Researcher: Which surface of the target, a bacterial DUF3848 domain-containing protein, does this 89-residue minibinder cover?

The target is: MKRKEHSEKERELLKKVRTEYEMFRYRMLLCPAQEVYNSCRVICFYECLYEYFQYCEKINRDFINVSYKKEWVLAKLWEIYLENEYLKADTWDEIEYILNAYVKDFMDRQKPQEEER

The starting binder is: MRSKEEILREYRELQAELLEDLERRGIPLGSPEARRRFRDPVQPFWEYMYEEAGFEKDEVVEAARRAADYYLTAVSLGSVSEVAEELRR

Structure prediction before any mutation:
């Protein structure tokens, strides 16, 4: 099977995602078992996201464009996920919804201040 | 200003001292208390390396991997002496 070639922005994003995921993994490996058990939701979320980023052939281009220079992308996606508690993030459709919410949040922060001048 | 080599030596010495302190106190390796006592000084050191000392994130990930390996090796061996020697080499 041919590996799909990634753009420079996508490669930069994937490297940062891998680094963030690996750091999270090593943080968990040093925690006592009860703390790891209590972290099951965030562990499952990071695992699902990491699998998505590793195997999805068509990561949304808008997401790549707004995120590739950002740090701690997984942590921000986790925060957005918590604000949408009805999602389970166990399908790629739900993960893509969360990525789109990230894009919308970024675009909303870029808008000019509204009419208080 | 301290070099990355000097900071890594301090980091390895911290880990060796933590493992030896667990042994001196008789805290079983692999216990929840042993993990907290090792983790609690080590994780903030990762943040220091990245935020203050100019390490790249992949360098900090490698440092984190090695710390996990050293601690888990000490647990597997049931003793700290060989791991502490390796940390100080």
């Amino acid at each position: 099977m041919k590996r799909k070639e990634h753009s420079e922005k996508e490669r930069e994003l994937l490297k940062k995602v891998r680094t963030e995921y690996e750091m999270f993994r090593y943080r968990m490996l040093l925690c006592p078992a009860q703390e790891v058990y209590n972290s099951c939701r965030v562990i499952c979320f990071y695992e699902c996201l990491y699998e998505y980023f590793q195997y999805c052939e068509k990561i949304n281009r808008d997401f790549i464009n707004v995120s590739y220079k950002k740090e701690w992308v997984l942590a921000k996606l986790w925060e957005i996920y918590l604000e949408n508690e009805y999602l389970k993030a166990d399908t790629w459709d739900e993960i893509e919804y969360i990525l789109n919410a990230y894009v919308k949040d970024f675009m909303d922060r870029q808008k000019p201040q509204e009419e208080e001048r | 200003m301290r070099s990355k080599e000097e900071i890594l030596r301090e980091y390895r010495e911290l880990q060796a001292e933590l493992l030896e302190d667990l042994e001196r106190r008789g805290i079983p390796l692999g216990s929840p208390e042993a993990r907290r006592r090792f983790r609690d000084p080590v994780q903030p050191f990762w943040e220091y390396m990245y935020e203050e000392a100019g390490f790249e994130k992949d360098e900090v990930v490698e440092a984190a991997r090695r710390a996990a390996d050293y601690y888990l090796t000490a647990v597997s061996l049931g003793s700290v002496s060989e791991v502490a020697e390796e940390l100080r080499r």

Modeller: Binder helices 2 and 3 cover a largely hydrophobic helical face formed by target Thr19, Met23, Tyr26 and Leu30. Target Cys31, Pro32 and Glu35 lie at one end, and the loop residues Glu71 and Trp72 at the other. All structures and binding effects here are inferred by computation, not measured.

Researcher: Our baseline is the best design so far, initially the starting binder. What do Arg35→Ala and Phe38→Tyr in helix 2 do with Arg65→Gln in helix 3?

Modeller: Predicted affinity is much lower. Originally, Arg35 hydrogen-bonds to the target's Leu29 backbone and touches its Cys31 and Pro32, while Phe38 meets target Leu30 and Arg65 meets target Tyr26. The variant cannot be placed reliably, and no single substitution can be blamed.

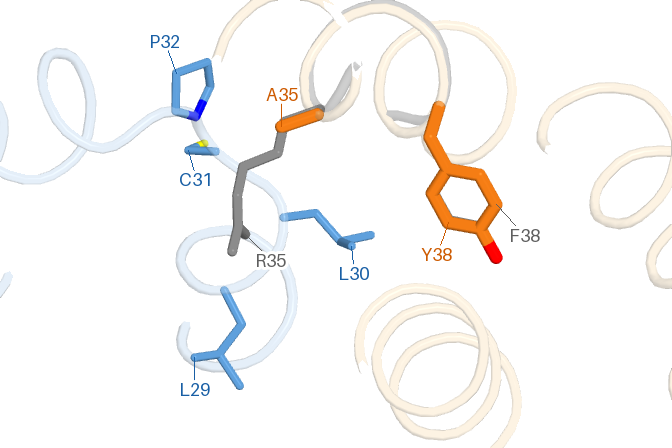
Arg35→Ala and Phe38→Tyr near target Leu29 through Pro32, with old side chains gray, new ones orange and target residues blue. Dashes in these pictures mark polar contacts in a single prediction; the discussion ignores those that don't recur across predictions.

Researcher: What about Tyr50→Phe in helix 2, with Val60→Gln and Ala68→Pro in helix 3?

Modeller: They are predicted to weaken binding greatly. Val60 rests against target Met23, while Tyr50 grazes target Glu71 and Ala68 grazes target Tyr26 and Leu30. The new contacts are uncertain, but glutamine may suit methionine poorly, and proline may distort the helix.

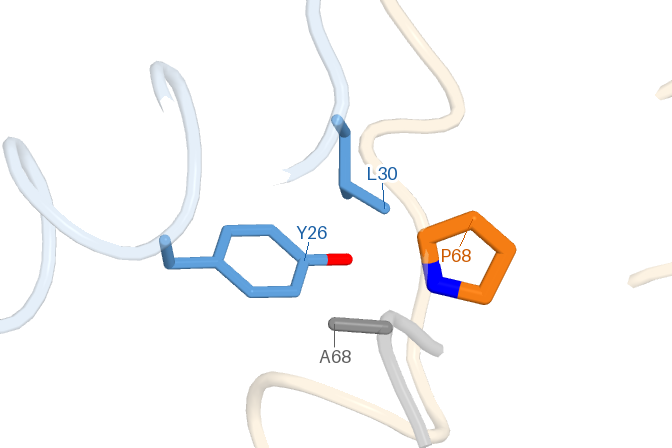
Ala68→Pro beside target Tyr26 and Leu30.

Researcher: And Lys57→Arg, in helix 3?

Modeller: Predicted affinity is about the same, so lysine stays. Lysine touches target Thr19 and Trp72 and forms a salt bridge with Glu71. Arginine keeps target Thr19 and pairs with Glu12 instead, but approaches the positive Lys16. With contacts also shifting elsewhere, gains and losses may cancel.

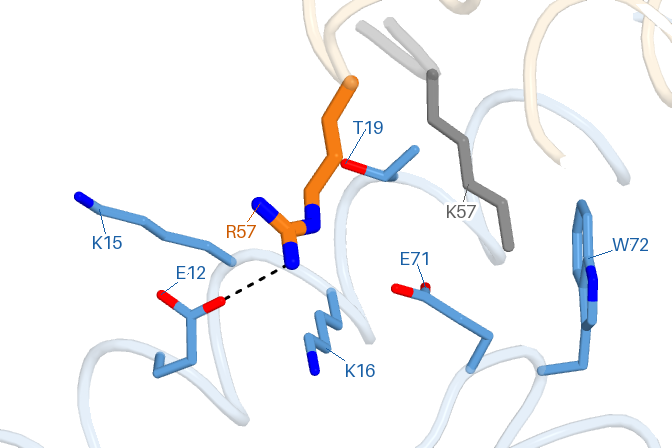
Lys57→Arg among target Glu12, Lys16, Thr19, Glu71 and Trp72.

Researcher: How do Pro32→Tyr and Arg39→Trp in helix 2 fare with Tyr71→Val in helix 3?

Modeller: The combination is computed to be highly unfavorable. Binder Pro32 sits against the target's own Pro32, binder Arg39 and Tyr71 both touch target Leu30, and Arg39 pairs with target Glu35. No dependable arrangement emerges afterward. Tryptophan cannot supply that salt bridge, which may contribute.

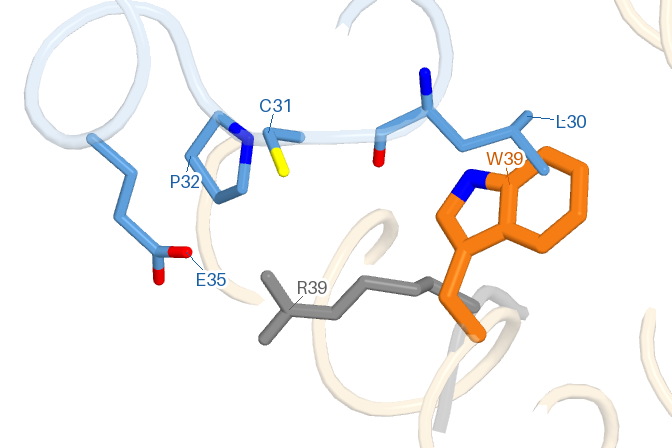
Arg39→Trp near target Leu30, Cys31, Pro32 and Glu35.

Researcher: What does Asp58→Leu do in helix 3?

Modeller: Predicted affinity decreases. Aspartate only brushes target Thr19, and leucine's placement is uncertain, so the contacts do not explain the loss.

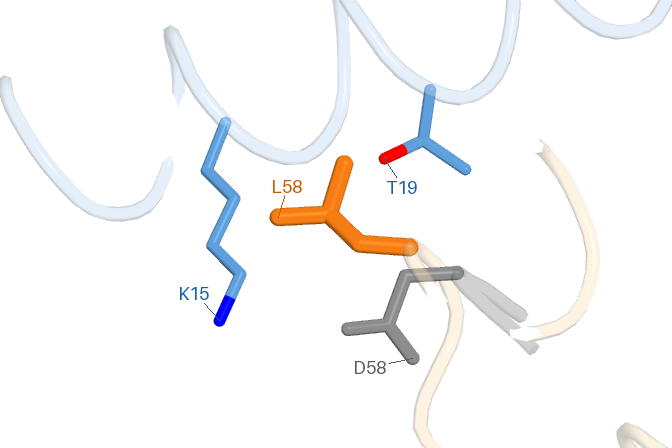
Asp58→Leu beside target Lys15 and Thr19.

Researcher: And Arg35→Asp?

Modeller: Predicted affinity decreases sharply. Aspartate's short, negative side chain cannot donate arginine's hydrogen bond to the target Leu29 backbone. That may matter in this baseline, although the variant has no clear bound position.

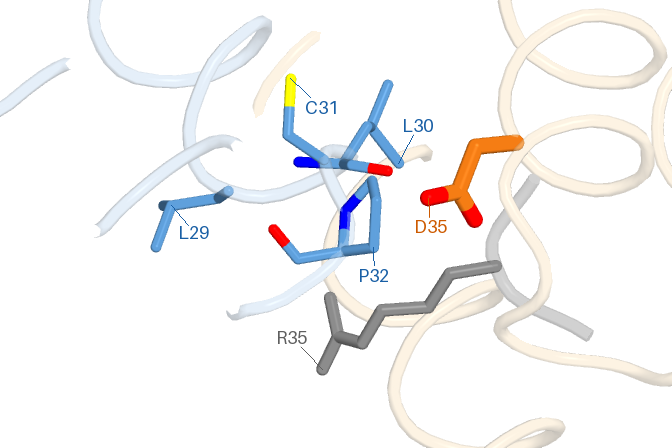
Arg35→Asp near target Leu29 through Pro32.

Researcher: Suppose Arg35→Leu comes with Asp58→Ser and Val60→Ile?

Modeller: This round is predicted to weaken binding substantially. Leucine cannot make that hydrogen bond either, and isoleucine adds bulk where valine meets target Met23. Without a trustworthy placement, these remain possibilities, and serine's share is unknown.

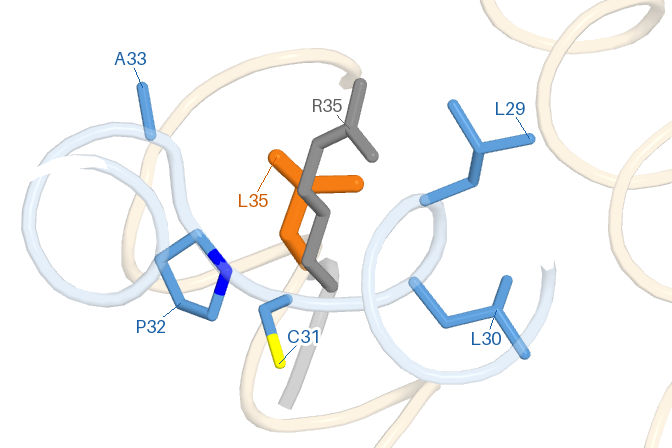
Arg35→Leu near target Leu29 through Ala33.

Researcher: What happens with Arg65→Leu?

Modeller: Predicted affinity is far lower. Arginine lies against target Tyr26, whereas leucine's contacts are unresolved. A long, positively charged side chain may suit that aromatic ring better than a shorter, branched one.

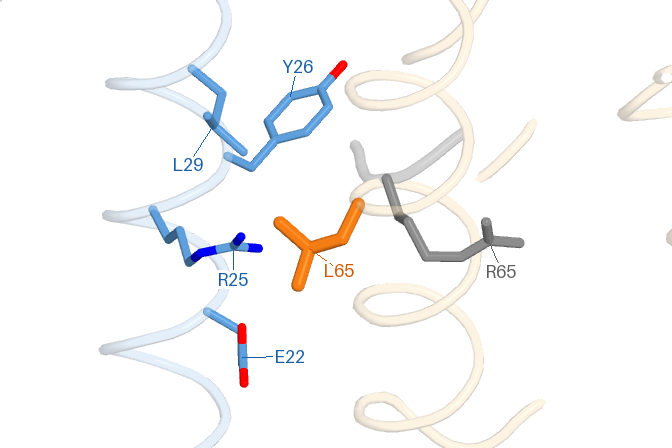
Arg65→Leu among target Glu22, Arg25, Tyr26 and Leu29.

Researcher: And Pro32→Leu, Arg39→Ser and Lys57→Phe together?

Modeller: They are computed to be strongly unfavorable. They remove the charges that pair with target Glu35 and Glu71 and replace the ring touching target Pro32. Any of these could contribute, and how the variant would sit is unclear.

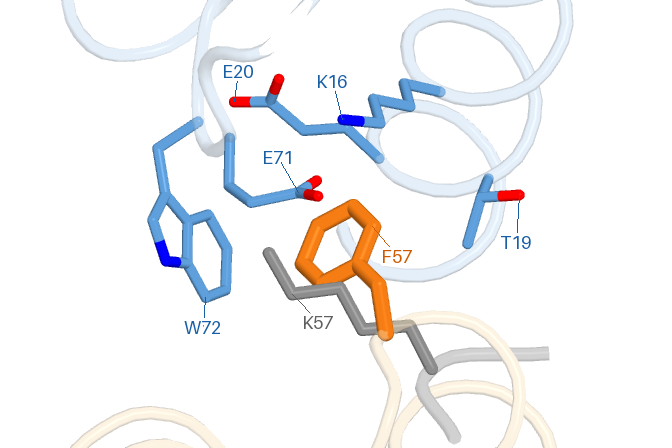
Lys57→Phe among target Lys16, Thr19, Glu71 and Trp72.

Researcher: What about Phe38→Met?

Modeller: Predicted affinity decreases steeply. Phenylalanine rests on target Leu30, and the methionine variant has no reliable fit. A rigid ring plausibly covers that leucine better than a flexible chain does.

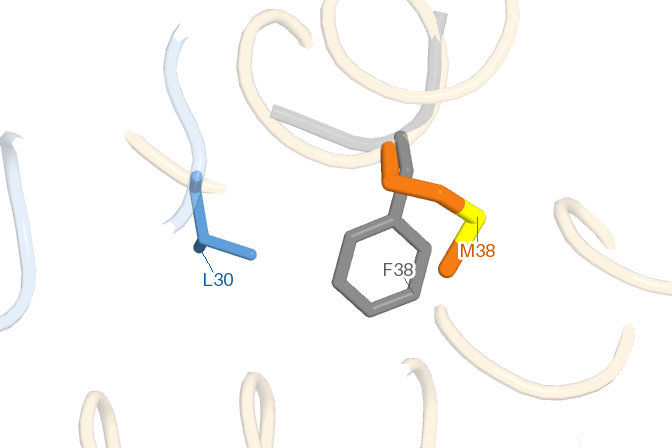
Phe38→Met beside target Leu30.

Researcher: And Phe38→Met with Lys57→Ala and Arg65→Lys?

Modeller: Predicted affinity is lower than the baseline's. Met38 makes no persistent target contact, Ala57 touches target Lys15 and Thr19 without the old salt bridge, and Lys65 still meets target Tyr26. Despite gains elsewhere, binder Val61 and Ala64 leave target Met23, and binder Gln43 loses its hydrogen bond to the target Arg27 backbone. Thinner hydrophobic coverage may be the cost.

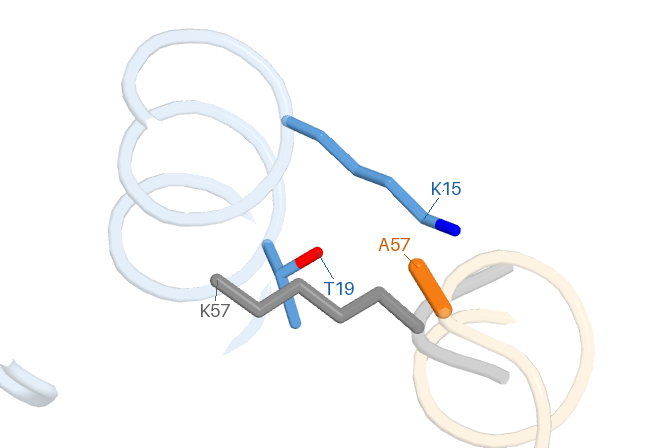
Lys57→Ala beside target Lys15 and Thr19.

Researcher: How does Arg36→Asp, in helix 2, fare?

Modeller: It is predicted to weaken binding greatly. Arginine leans on target Pro32. Aspartate's position is uncertain, but it has less reach and could be repelled by target Glu35 nearby.

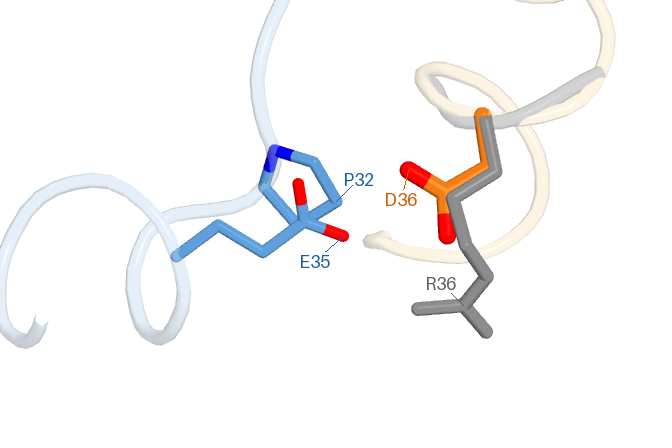
Arg36→Asp near target Pro32 and Glu35.

Researcher: What of Tyr50→Leu, with Ala64→Phe and Ala68→Ile in helix 3?

Modeller: Predicted affinity is much lower. Ala64 nestles against target Met23 and Tyr26, and Ala68 skims target Tyr26 and Leu30. Larger side chains might hold the helices apart, though the new geometry is uncertain and Leu50 could also contribute.

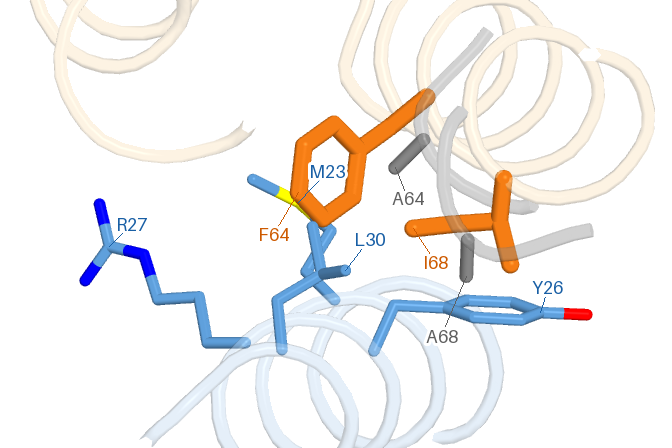
Ala64→Phe and Ala68→Ile by target Met23, Tyr26, Arg27 and Leu30.

Researcher: And Arg36→Met, Ala64→Trp and Ala68→Met?

Modeller: This set is also computed to be very unfavorable. Again both alanines facing target Tyr26 grow, and no convincing fit appears. Crowding is plausible, but cannot be separated from replacing the arginine beside target Pro32.

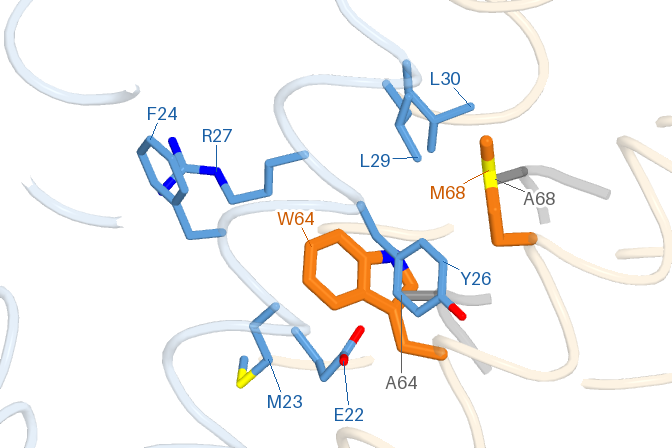
Ala64→Trp and Ala68→Met by target Met23, Tyr26, Arg27 and Leu30.

Researcher: What does Glu51→Met do in helix 2?

Modeller: Predicted affinity increases, and this variant replaces the starting binder as the baseline. Glutamate has no lasting target contact, whereas methionine lies against target Glu71 and Trp72. A neutral, hydrophobic chain probably suits the tryptophan and avoids repelling the neighboring acid. The gain comes despite some lost contacts, including the salt bridge from binder Lys57 to target Glu71.

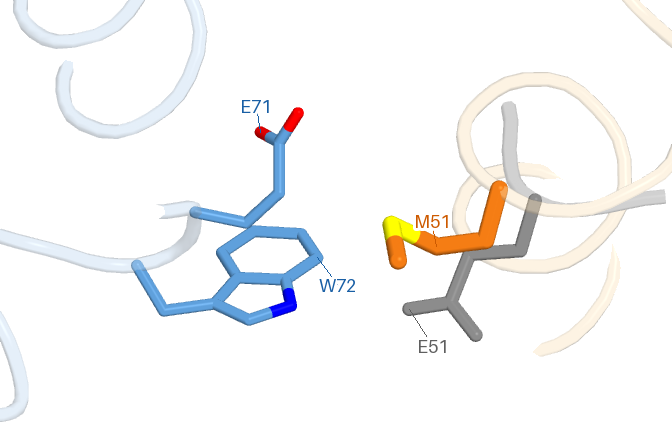
Glu51→Met beside target Glu71 and Trp72.

Researcher: With Met51 carried forward, what does Arg35→Asp do?

Modeller: Once more, predicted affinity is far lower. In this baseline, arginine hydrogen-bonds to the target's Leu29 backbone and touches its Leu30, Cys31 and Pro32. The aspartate variant has no settled position, so Met51 alone apparently cannot compensate.

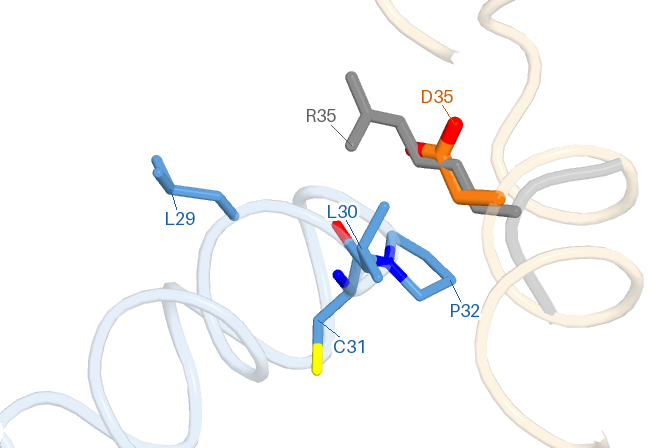
Arg35→Asp alongside target Leu29 through Pro32.

Researcher: And Arg35→Asp with Lys57→Gly and, in helix 1, Leu19→Phe?

Modeller: Together they are predicted to strengthen binding greatly, and all three join the baseline. Asp35 touches target Cys31 and Pro32 without the old hydrogen bond. Gly57 only grazes target Thr19, where lysine meets target Lys15, Lys16 and Thr19. Binder position 19 has no stable target contact before or after.

These contacts do not explain the gain. Removing a positive charge near two target lysines might help, or Phe19 might adjust the binder's own packing, but neither substitution is isolated.

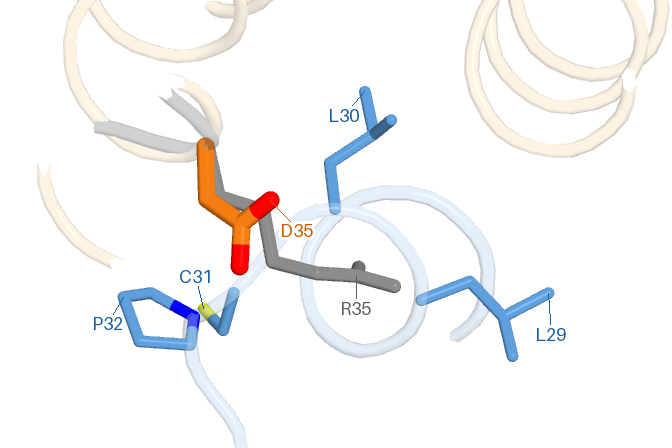
Arg35→Asp with target Leu29, Leu30, Cys31 and Pro32.

Researcher: Which design is best overall?

Modeller: The one carrying Leu19→Phe, Arg35→Asp, Glu51→Met and Lys57→Gly. Its interface is modelled with confidence, and its predicted affinity is far higher than the starting binder's.

Its sequence is: MRSKEEILREYRELQAELFEDLERRGIPLGSPEADRRFRDPVQPFWEYMYMEAGFEGDEVVEAARRAADYYLTAVSLGSVSEVAEELRR

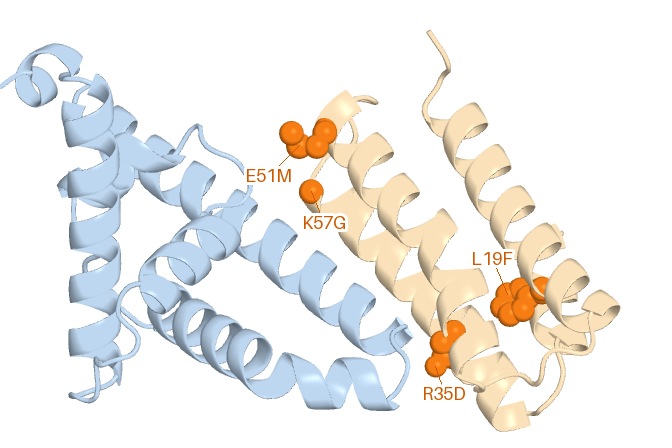
The whole final complex, with the target pale blue, the binder pale orange and side chains that differ from the start as orange spheres.

Researcher: So what does this target want from a binder?

Modeller: The predictions favor hydrophobic coverage of its helix. Aromatic binder residues Phe38, Trp46 and Tyr71 surround target Leu30, Val60 covers target Met23, and Val61 meets target Thr19. Target Tyr26 appears to suit small side chains at binder positions 64 and 68 and a long, positive one at 65.

At one end, they favor binder Arg36 and Arg39, which both form salt bridges with target Glu35 in the best design. At the other, binder Tyr50 and the hydrophobic Met51 cover target Glu71 and Trp72, with the tyrosine hydrogen-bonding to that glutamate.

They argue against aspartate at binder position 36, methionine at 38 and leucine at 58 or 65. Bulk at 64 and 68, or proline at 68, also looks risky, though only from combined substitutions. Binder position 35 depends on context: the predictions favor arginine over aspartate as a lone choice, and accept aspartate only where Phe19 and Gly57 accompany it.